# Fitting a nanobody to an acidic patch on SIN3

Acidic side chains are comfortable in water, and a binder that covers them has to replace the hydrogen bonds they give up. This site on the paired amphipathic helix protein SIN3, from Ceratobasidium sp. AG-Ba, posed that problem with glutamates set among hydrophobic residues. Structures and binding effects here are model predictions, and experiments might show otherwise.

Target sequence: MVAYTSDPAQMSILGVNDALNYLELIRSTYSDQPQKYNEFLAVMRDFKQHSASAVQSAARVADLFSDKPELVEGFNAFLPPGYRIQIGQEGNMVVITPNSV

Starting nanobody: QVQLVESGGGSVQAGGSLRLSCAASGTTSSILTMGWFRQAPGKEREGVAALITYIGSTYYADSVKGRFTVSLDNAKNTVYLQMNSLKPEDTALYYCAARSLSGRGFLNPDYYDYWGQGTQVTVSA

Computed backbone of the complex, before any changes:
């Protein structure tokens, strides 16, 4: 994560810490719906505590931010290798895992 | 409150290259995605490429993958479309577009809020 966020071409949106900047983007995006931000914090807590798998966490984020694909793409940076939420040309979202062949 | 100005269009023979530019001005800090679209005569406007500004992720239509590259000069608020190995079927009016958090599909023109005037690309056989 740090190496990606040191890219000067992206610093105009990102601040000193990528994770904090991403959280602030979520919070400000849903300032009229603060429960969305709180639900995201719960997803991150459950994932960090191993109460939810990477797949379960990705599925929750894809649903939570289903109308905000830029936020979904931001979350992909935090997923383990081989996991990502793929966003199709029609805006549909699919969780990709290392075993998705 | 966002203005987009395209440049770089022109005529080229098949196999050639062109680079389009789109300079953004105004309240550009609200823009999260920049996109390139095109419309050929008698066809609907279609998505070509898109770039999410804060993370650098890119999306391409299948018809242009491997030939076109979208990139961003964040210091100049300018997005580029490098078009290589051009084909006659790439002939179209090319538009730059920008959006905030207004939709789902990155290549769907219905979800873009700001549009440039377009620049013509003509590829002769």
């Amino acid at each position: 994560m740090v190496a990606y966020t040191s890219d000067p071409a992206q610093m105009s949106i990102l601040g000193v810490n990528d994770a904090l900047n991403y959280l602030e983007l979520i919070r400000s995006t849903y300032s009229d719906q603060p429960q969305k931000y709180n639900e995201f914090l719960a997803v991150m807590r459950d994932f960090k505590q191993h109460s939810a798998s990477a797949v379960q966490s990705a599925a929750r984020v894809a649903d939570l931010f289903s109308d905000k694909p830029e936020l979904v793409e931001g979350f992909n940076a935090f997923l383990p290798p081989g996991y990502r939420i793929q966003i199709g040309q029609e805006g549909n979202m699919v969780v990709i895992t290392p075993n998705s062949v | 409150q966002v203005q987009l100005v395209e440049s770089g269009g022109g005529s080229v023979q098949a196999g050639g290259s062109l680079r389009l530019s789109c300079a953004a001005s105004g309240t550009t800090s609200s823009i999260l995605t920049m996109g390139w679209f095109r419309q050929a005569p008698g066809k609907e406007r279609e998505g070509v490429a898109a770039l999410i500004t804060y993370i650098g992720s890119t999306y391409y239509a299948d018809s242009v993958k491997g030939r076109f590259t979208v990139s961003l000069d964040n210091a100049k608020n300018t997005v580029y479309l490098q078009m290589n190995s051009l084909k006659p079927e790439d002939t179209a009016l090319y538009y730059c577009a920008a959006r905030s958090l207004s939709g789902r599909g990155f290549l769907n023109p219905d979800y873009y809020d700001y549009w440039g005037q377009g620049t013509q690309v003509t590829v002769s056989a």

Residues are numbered sequentially along each chain, without an antibody numbering scheme. Each candidate was made from the best design so far, called the working design, and compared with it.

## Around the target's Lys68 and Glu70

L101R replaced a CDR3 leucine that only grazed the target's Lys68. It seemed to disfavor complex formation in the prediction. No reliable pose emerged, so the cause was unclear.

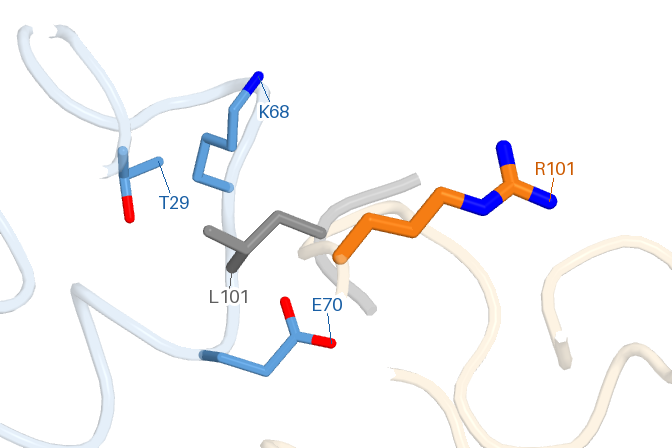
L101R near target Thr29, Lys68 and Glu70, with the old side chain gray, the new one orange and target residues blue. Throughout, dashed lines are the polar contacts of just the one model drawn; the discussion ignores those that don't recur across predictions.

T33A and F106Y came together. In CDR1, Thr33 had hydrogen-bonded to the target's Glu70, while CDR3's Phe106 lay against Pro69, Glu70 and Ile87. With both in place, the nanobody was predicted to bind worse, and its position was uncertain. Either the missing threonine hydroxyl or the added tyrosine hydroxyl could have been responsible.

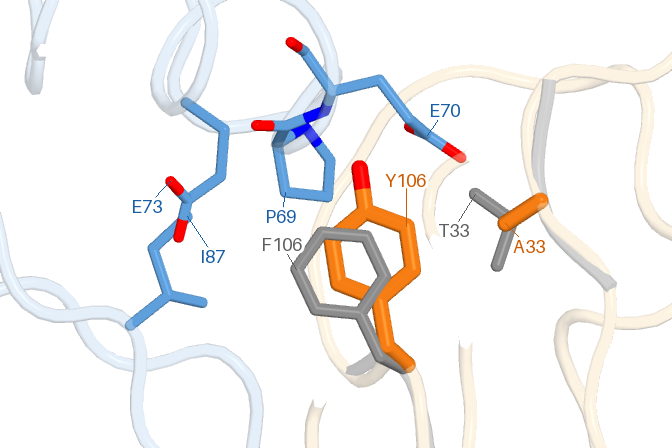
T33A and F106Y overlaid on the earlier pose, with target Pro69, Glu70, Glu73 and Ile87.

## CDR2 along the target helix

I55S changed an isoleucine that brushed the target's Tyr4, Glu73 and Gly74. The complex was expected to form less readily. The model could not place this candidate with confidence, and such faint contacts offered little explanation.

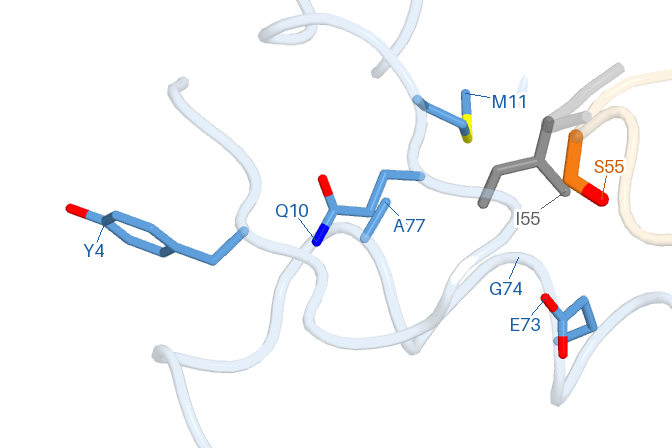
I55S with target Tyr4, Glu73 and Gly74.

Y59T removed a tyrosine that both rested on the target's Glu73 and hydrogen-bonded to it. The predicted interaction became weaker, with no dependable pose. Threonine kept a hydroxyl but probably lacked the ring's reach and surface.

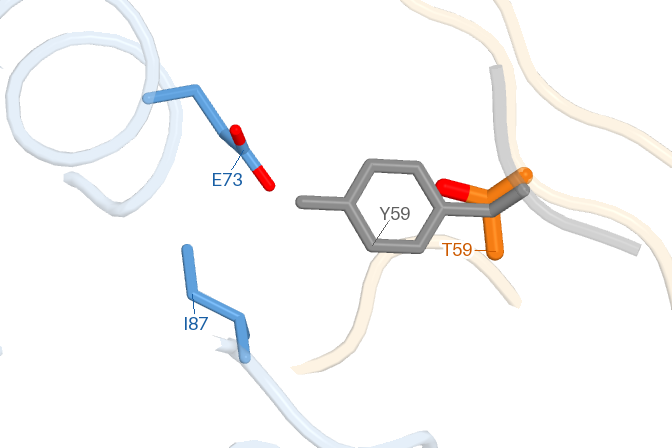
Y59T beside target Glu73 and Ile87.

Y54M replaced a ring that lay against the target's Leu25, Glu70 and Gly74 and hydrogen-bonded to the backbone of the latter two. Predicted binding declined, and the arrangement of the complex was uncertain. Methionine could offer hydrophobic surface, but presumably could not reproduce a flat ring tipped with a hydrogen-bonding group.

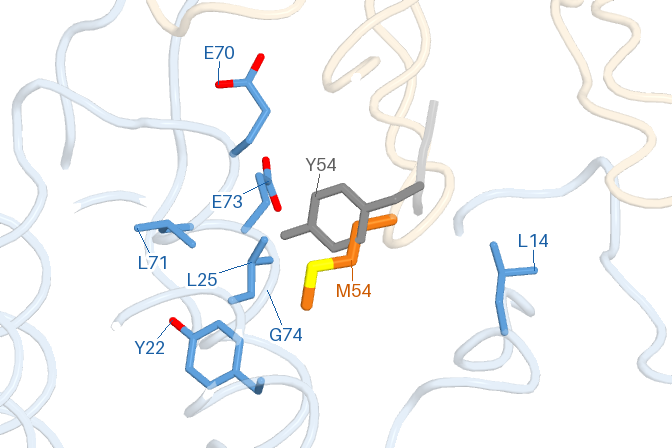
Y54M among target Leu25, Glu70, Leu71 and Gly74.

G56E and Y59V altered a glycine with no lasting target contact and, again, the tyrosine on the target's Glu73. The pair appeared to disfavor the modelled complex, leaving no trustworthy pose. Losing the tyrosine may have sufficed, as it had with threonine, though adding negative charge near an acidic surface could also have hurt.

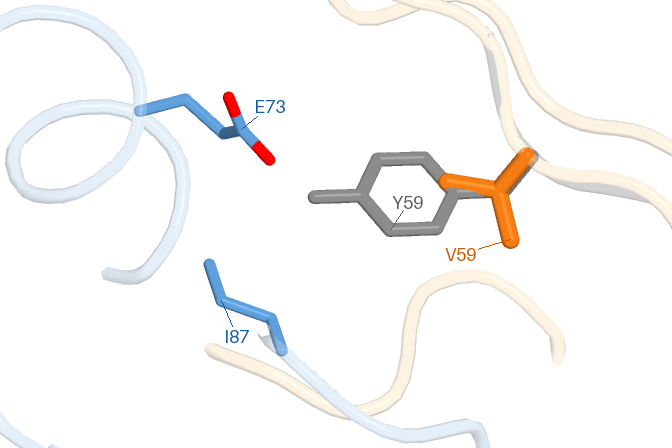
Y59V overlaid on the earlier pose, with target Glu73 and Ile87.

I52R put a positive charge in place of an isoleucine nestled against the target's Glu70 and Glu73. This candidate was predicted to bind worse and could not be placed reliably. Isoleucine may have fitted against the glutamates' nonpolar stems, where the longer arginine had too little room despite its complementary charge.

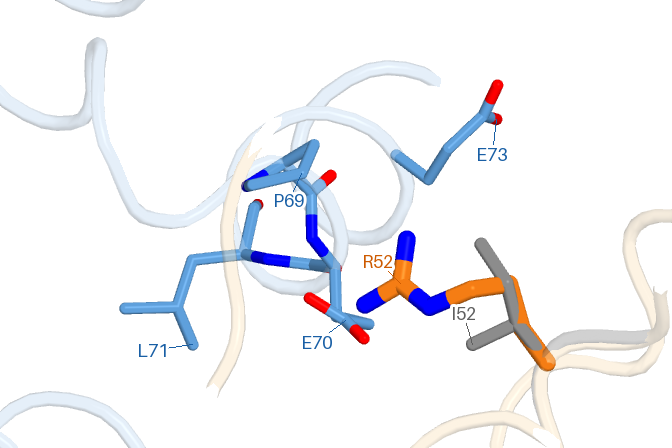
I52R overlaid on the earlier pose, with target Pro69, Glu70, Leu71 and Glu73.

## The CDR3 side of the interface

R99K exchanged the arginine that formed a salt bridge with the target's Glu70. The modelled complex was expected to form less readily, and its pose was unresolved. Lysine preserved the charge, suggesting that arginine's reach or its flat, hydrogen-bonding guanidinium group mattered too.

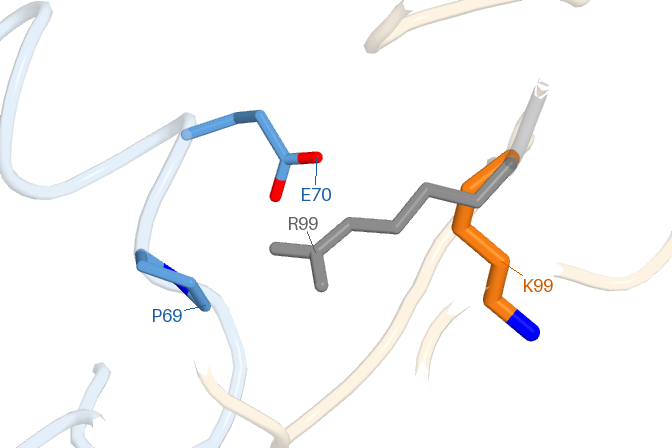
R99K overlaid on the earlier pose, with target Pro69 and Glu70.

L107H changed a leucine that leaned on the target's Gln89. It weakened the computed interaction and gave no convincing pose. The more polar, rigid histidine may have fitted that spot less well. The starting nanobody remained the working design.

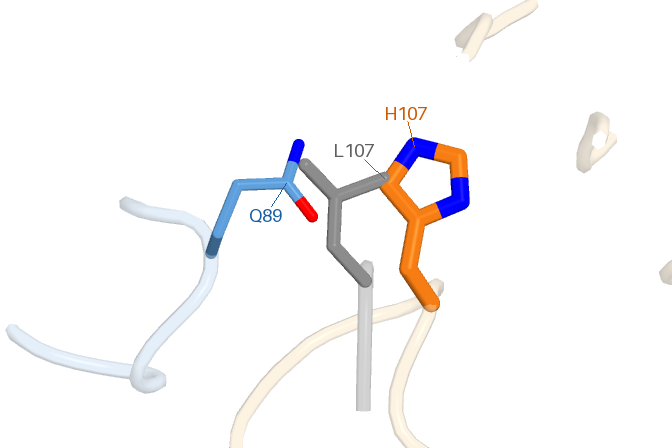
L107H next to target Gln89.

## Where CDR1 meets CDR3

T33L and L101R together replaced the threonine bonded to the target's Glu70 and the leucine grazing Lys68. The predicted outcome was an improvement, and the pair entered the working design.

The nanobody shifted on the target. Leu33 had no persistent contact, while Arg101 made a backbone hydrogen bond with the target's Lys68. Binder Leu32 reached target Leu25, binder Tyr54 bonded to the backbone of Leu71, and binder Ser102 bonded to Asp67. The framework's Tyr60 lost its backbone bond to target Gln89. Since L101R alone had fared worse, T33L apparently mattered, perhaps by permitting the new pose, but it was never tested alone.

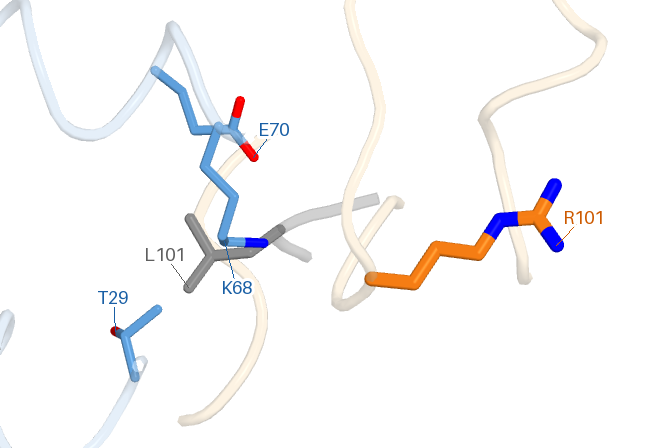
L101R, from the candidate also carrying T33L, with target Thr29, Lys68 and Glu70.

L32Y and S100H enlarged a leucine lying against the target's Leu25 and Glu70 and a serine with a backbone hydrogen bond to Lys68. Together they seemed to strongly disfavor the predicted complex. No reliable pose remained, and crowding at either position could have been the cause.

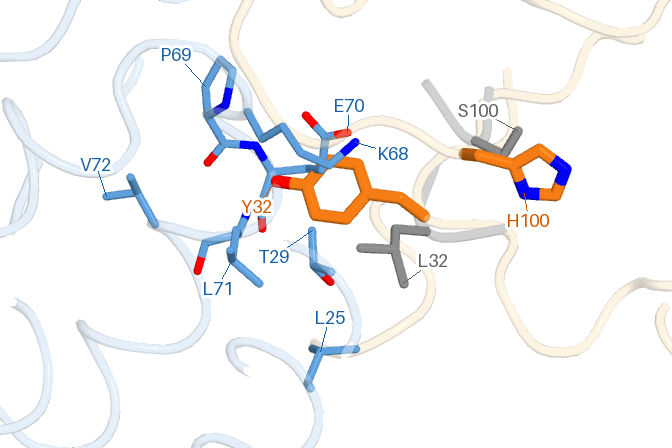
L32Y and S100H overlaid on the earlier pose, with target Leu25, Thr29, Lys68, Glu70 and Leu71.

## Beside the target's Glu73 and Leu25

I55S came up again, with Ile55 now resting against the target's Glu73. With serine there, the nanobody was predicted to bind better, and the substitution was kept. Ser55 hydrogen-bonded to Glu73, while binder Tyr54 gained packing against target Leu71 and binder Phe106 against Gln89. The same substitution had lost on the starting design, so the shifted pose probably gave the hydroxyl a partner it could use.

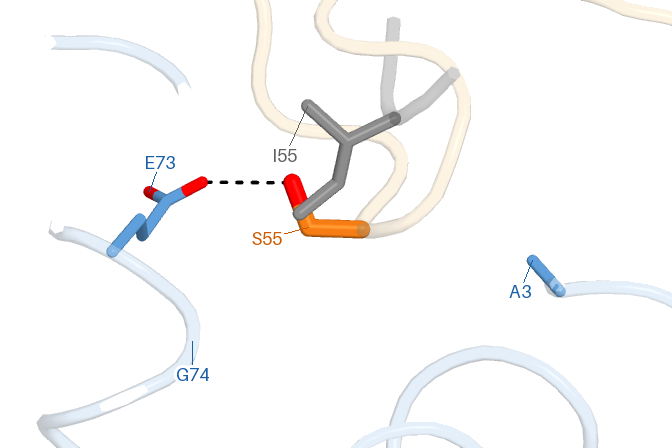
I55S with target Ala3, Glu73 and Gly74.

L32R replaced the leucine now tucked against the target's Leu25, Glu70 and Leu71. The complex was expected to form far less readily, and the model found no dependable pose. A long, charged side chain likely suited this largely hydrophobic spot poorly, even with a glutamate nearby.

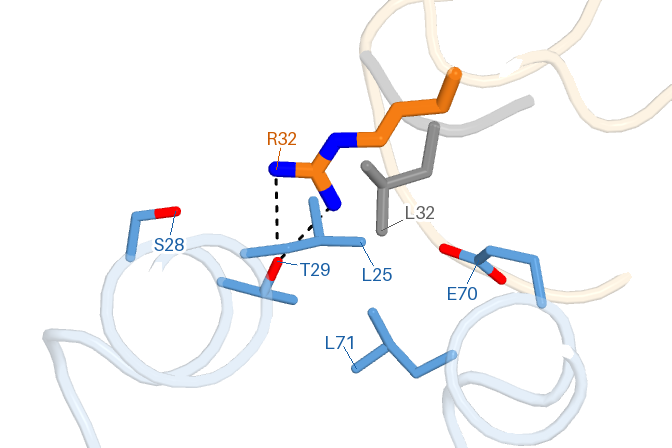
L32R near target Leu25, Thr29, Glu70 and Leu71.

## Along the CDR3 loop

S100F altered the serine with the backbone hydrogen bond to the target's Lys68. The predicted interaction became much weaker, with an uncertain pose. A backbone bond can survive a change of side chain, so the bulky ring may instead have distorted the loop. That reading also fitted the earlier candidate containing S100H.

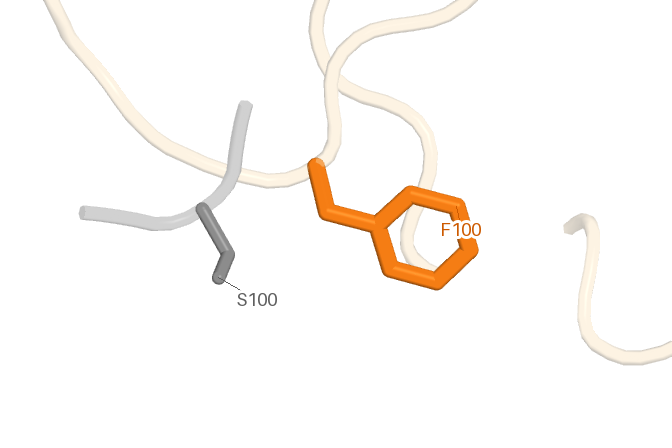
S100F, with no target residue close enough to be drawn.

F106E replaced the ring lying across the target's Pro69, Glu70, Ile87 and Gln89, at a position that also bonded backbone to backbone with Gln89. Predicted binding declined sharply, and the nanobody could not be placed confidently. Glutamate presumably gave up hydrophobic packing while bringing a like charge close to Glu70.

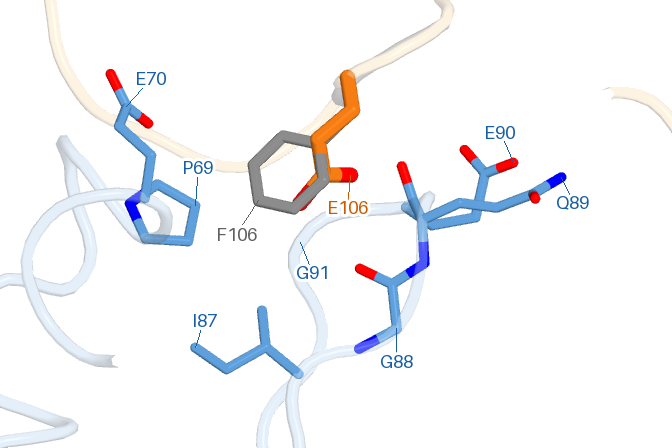
F106E overlaid on the earlier pose, with target Pro69, Glu70, Ile87 and Gln89.

F106Y, this time alone, added just a hydroxyl to the same ring. It appeared to strongly disfavor the modelled complex and left no reliable pose. Together with the glutamate result, this suggested a snug, nonpolar site with little tolerance for a polar tip.

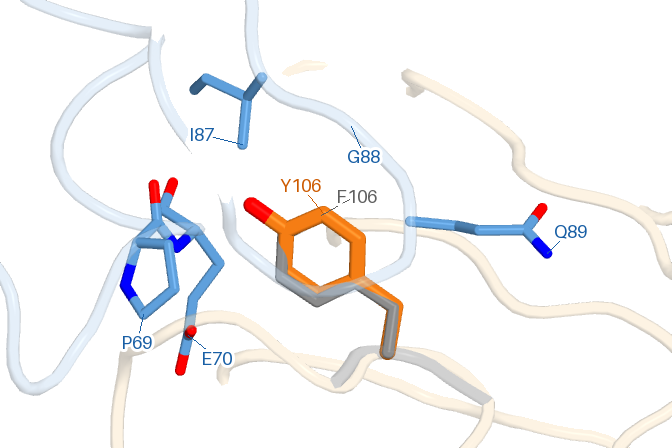
F106Y overlaid on the earlier pose, with target Pro69, Glu70, Ile87 and Gln89.

Y111S shortened a CDR3 tyrosine that made no consistent contact with the target. The nanobody was predicted to bind better, and the substitution joined the working design. Ser111 made no lasting contact either, so the interface did not explain the gain. An indirect effect on loop shape was one possibility.

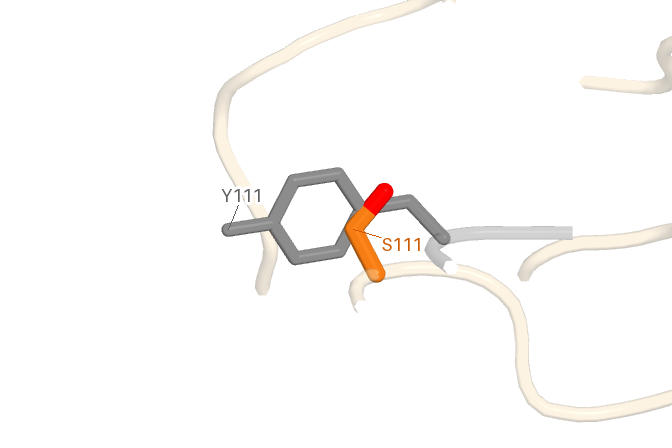
Y111S, with no target residue close enough to be drawn.

## CDR2 and CDR3 together

S55V and R101Y replaced the serine bonded to the target's Glu73 and the arginine with a backbone bond to Lys68. The complex was expected to form far less readily, and no credible pose emerged. Valine lacked serine's hydroxyl and tyrosine lacked arginine's charge, but their effects could not be separated.

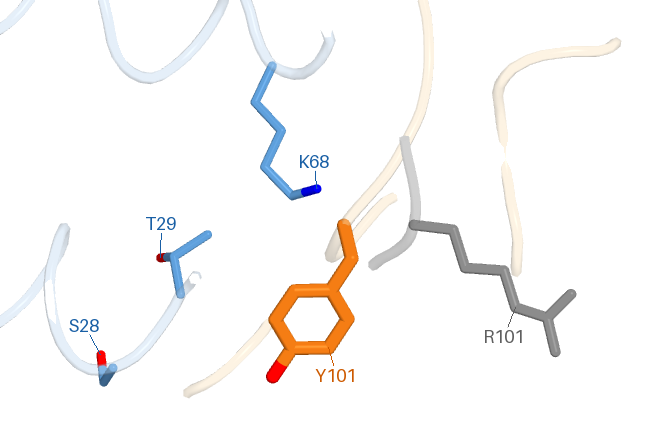
R101Y near target Ser28, Thr29 and Lys68.

## What the site asks of a binder

The best design overall carried T33L, I55S, L101R and Y111S. It was predicted to bind far better than the starting nanobody, with moderate confidence in the modelled interface.

Final sequence: QVQLVESGGGSVQAGGSLRLSCAASGTTSSILLMGWFRQAPGKEREGVAALITYSGSTYYADSVKGRFTVSLDNAKNTVYLQMNSLKPEDTALYYCAARSRSGRGFLNPDSYDYWGQGTQVTVSA

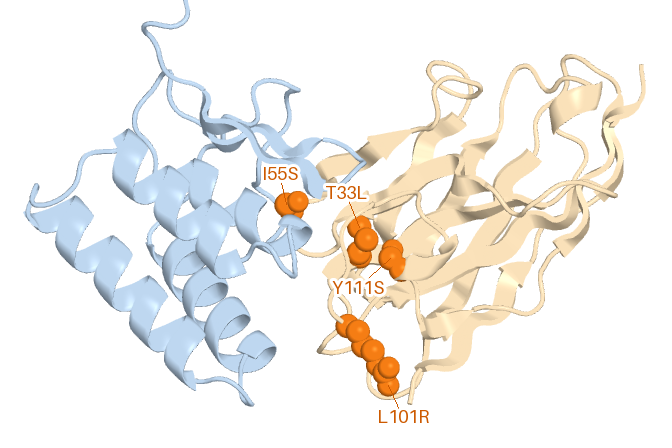
The final complex, with the target pale blue, the binder pale orange and side chains that differ from the start as orange spheres.

The predictions favored surrounding the target's Glu70 with nonpolar surface while giving its charge a partner. Binder Leu32, Leu33, Ile52, Tyr54 and Phe106 all lay against it in the final model, and Arg99 supplied the salt bridge. Tyr54 also covered target Tyr22, Leu25, Leu71 and Gly74 and bonded to the helix backbone, a job suited to an aromatic ring with a hydroxyl. Phe106, reaching Pro69 and Ile87, did best as a plain hydrocarbon ring.

Around that core, the models favored hydrogen bonds. Binder Ser55 and Ser57 met the target's Glu73, and Tyr59 ended up bonded to the backbone of target Ile87. The binder stretch from Ser100 to Gly103 followed target Asp67 and Lys68, largely through backbone bonds.

The predictions argued against arginine at binder positions 32 and 52, lysine at 99, bulk at 100, polar groups at 106 and 107, and loss of the tyrosine at 54 or 59. Acidity alone was a poor guide to where positive charge belonged. Ser55 and Arg101 were favored only in designs that also carried Leu33, so their value appeared to depend on the pose.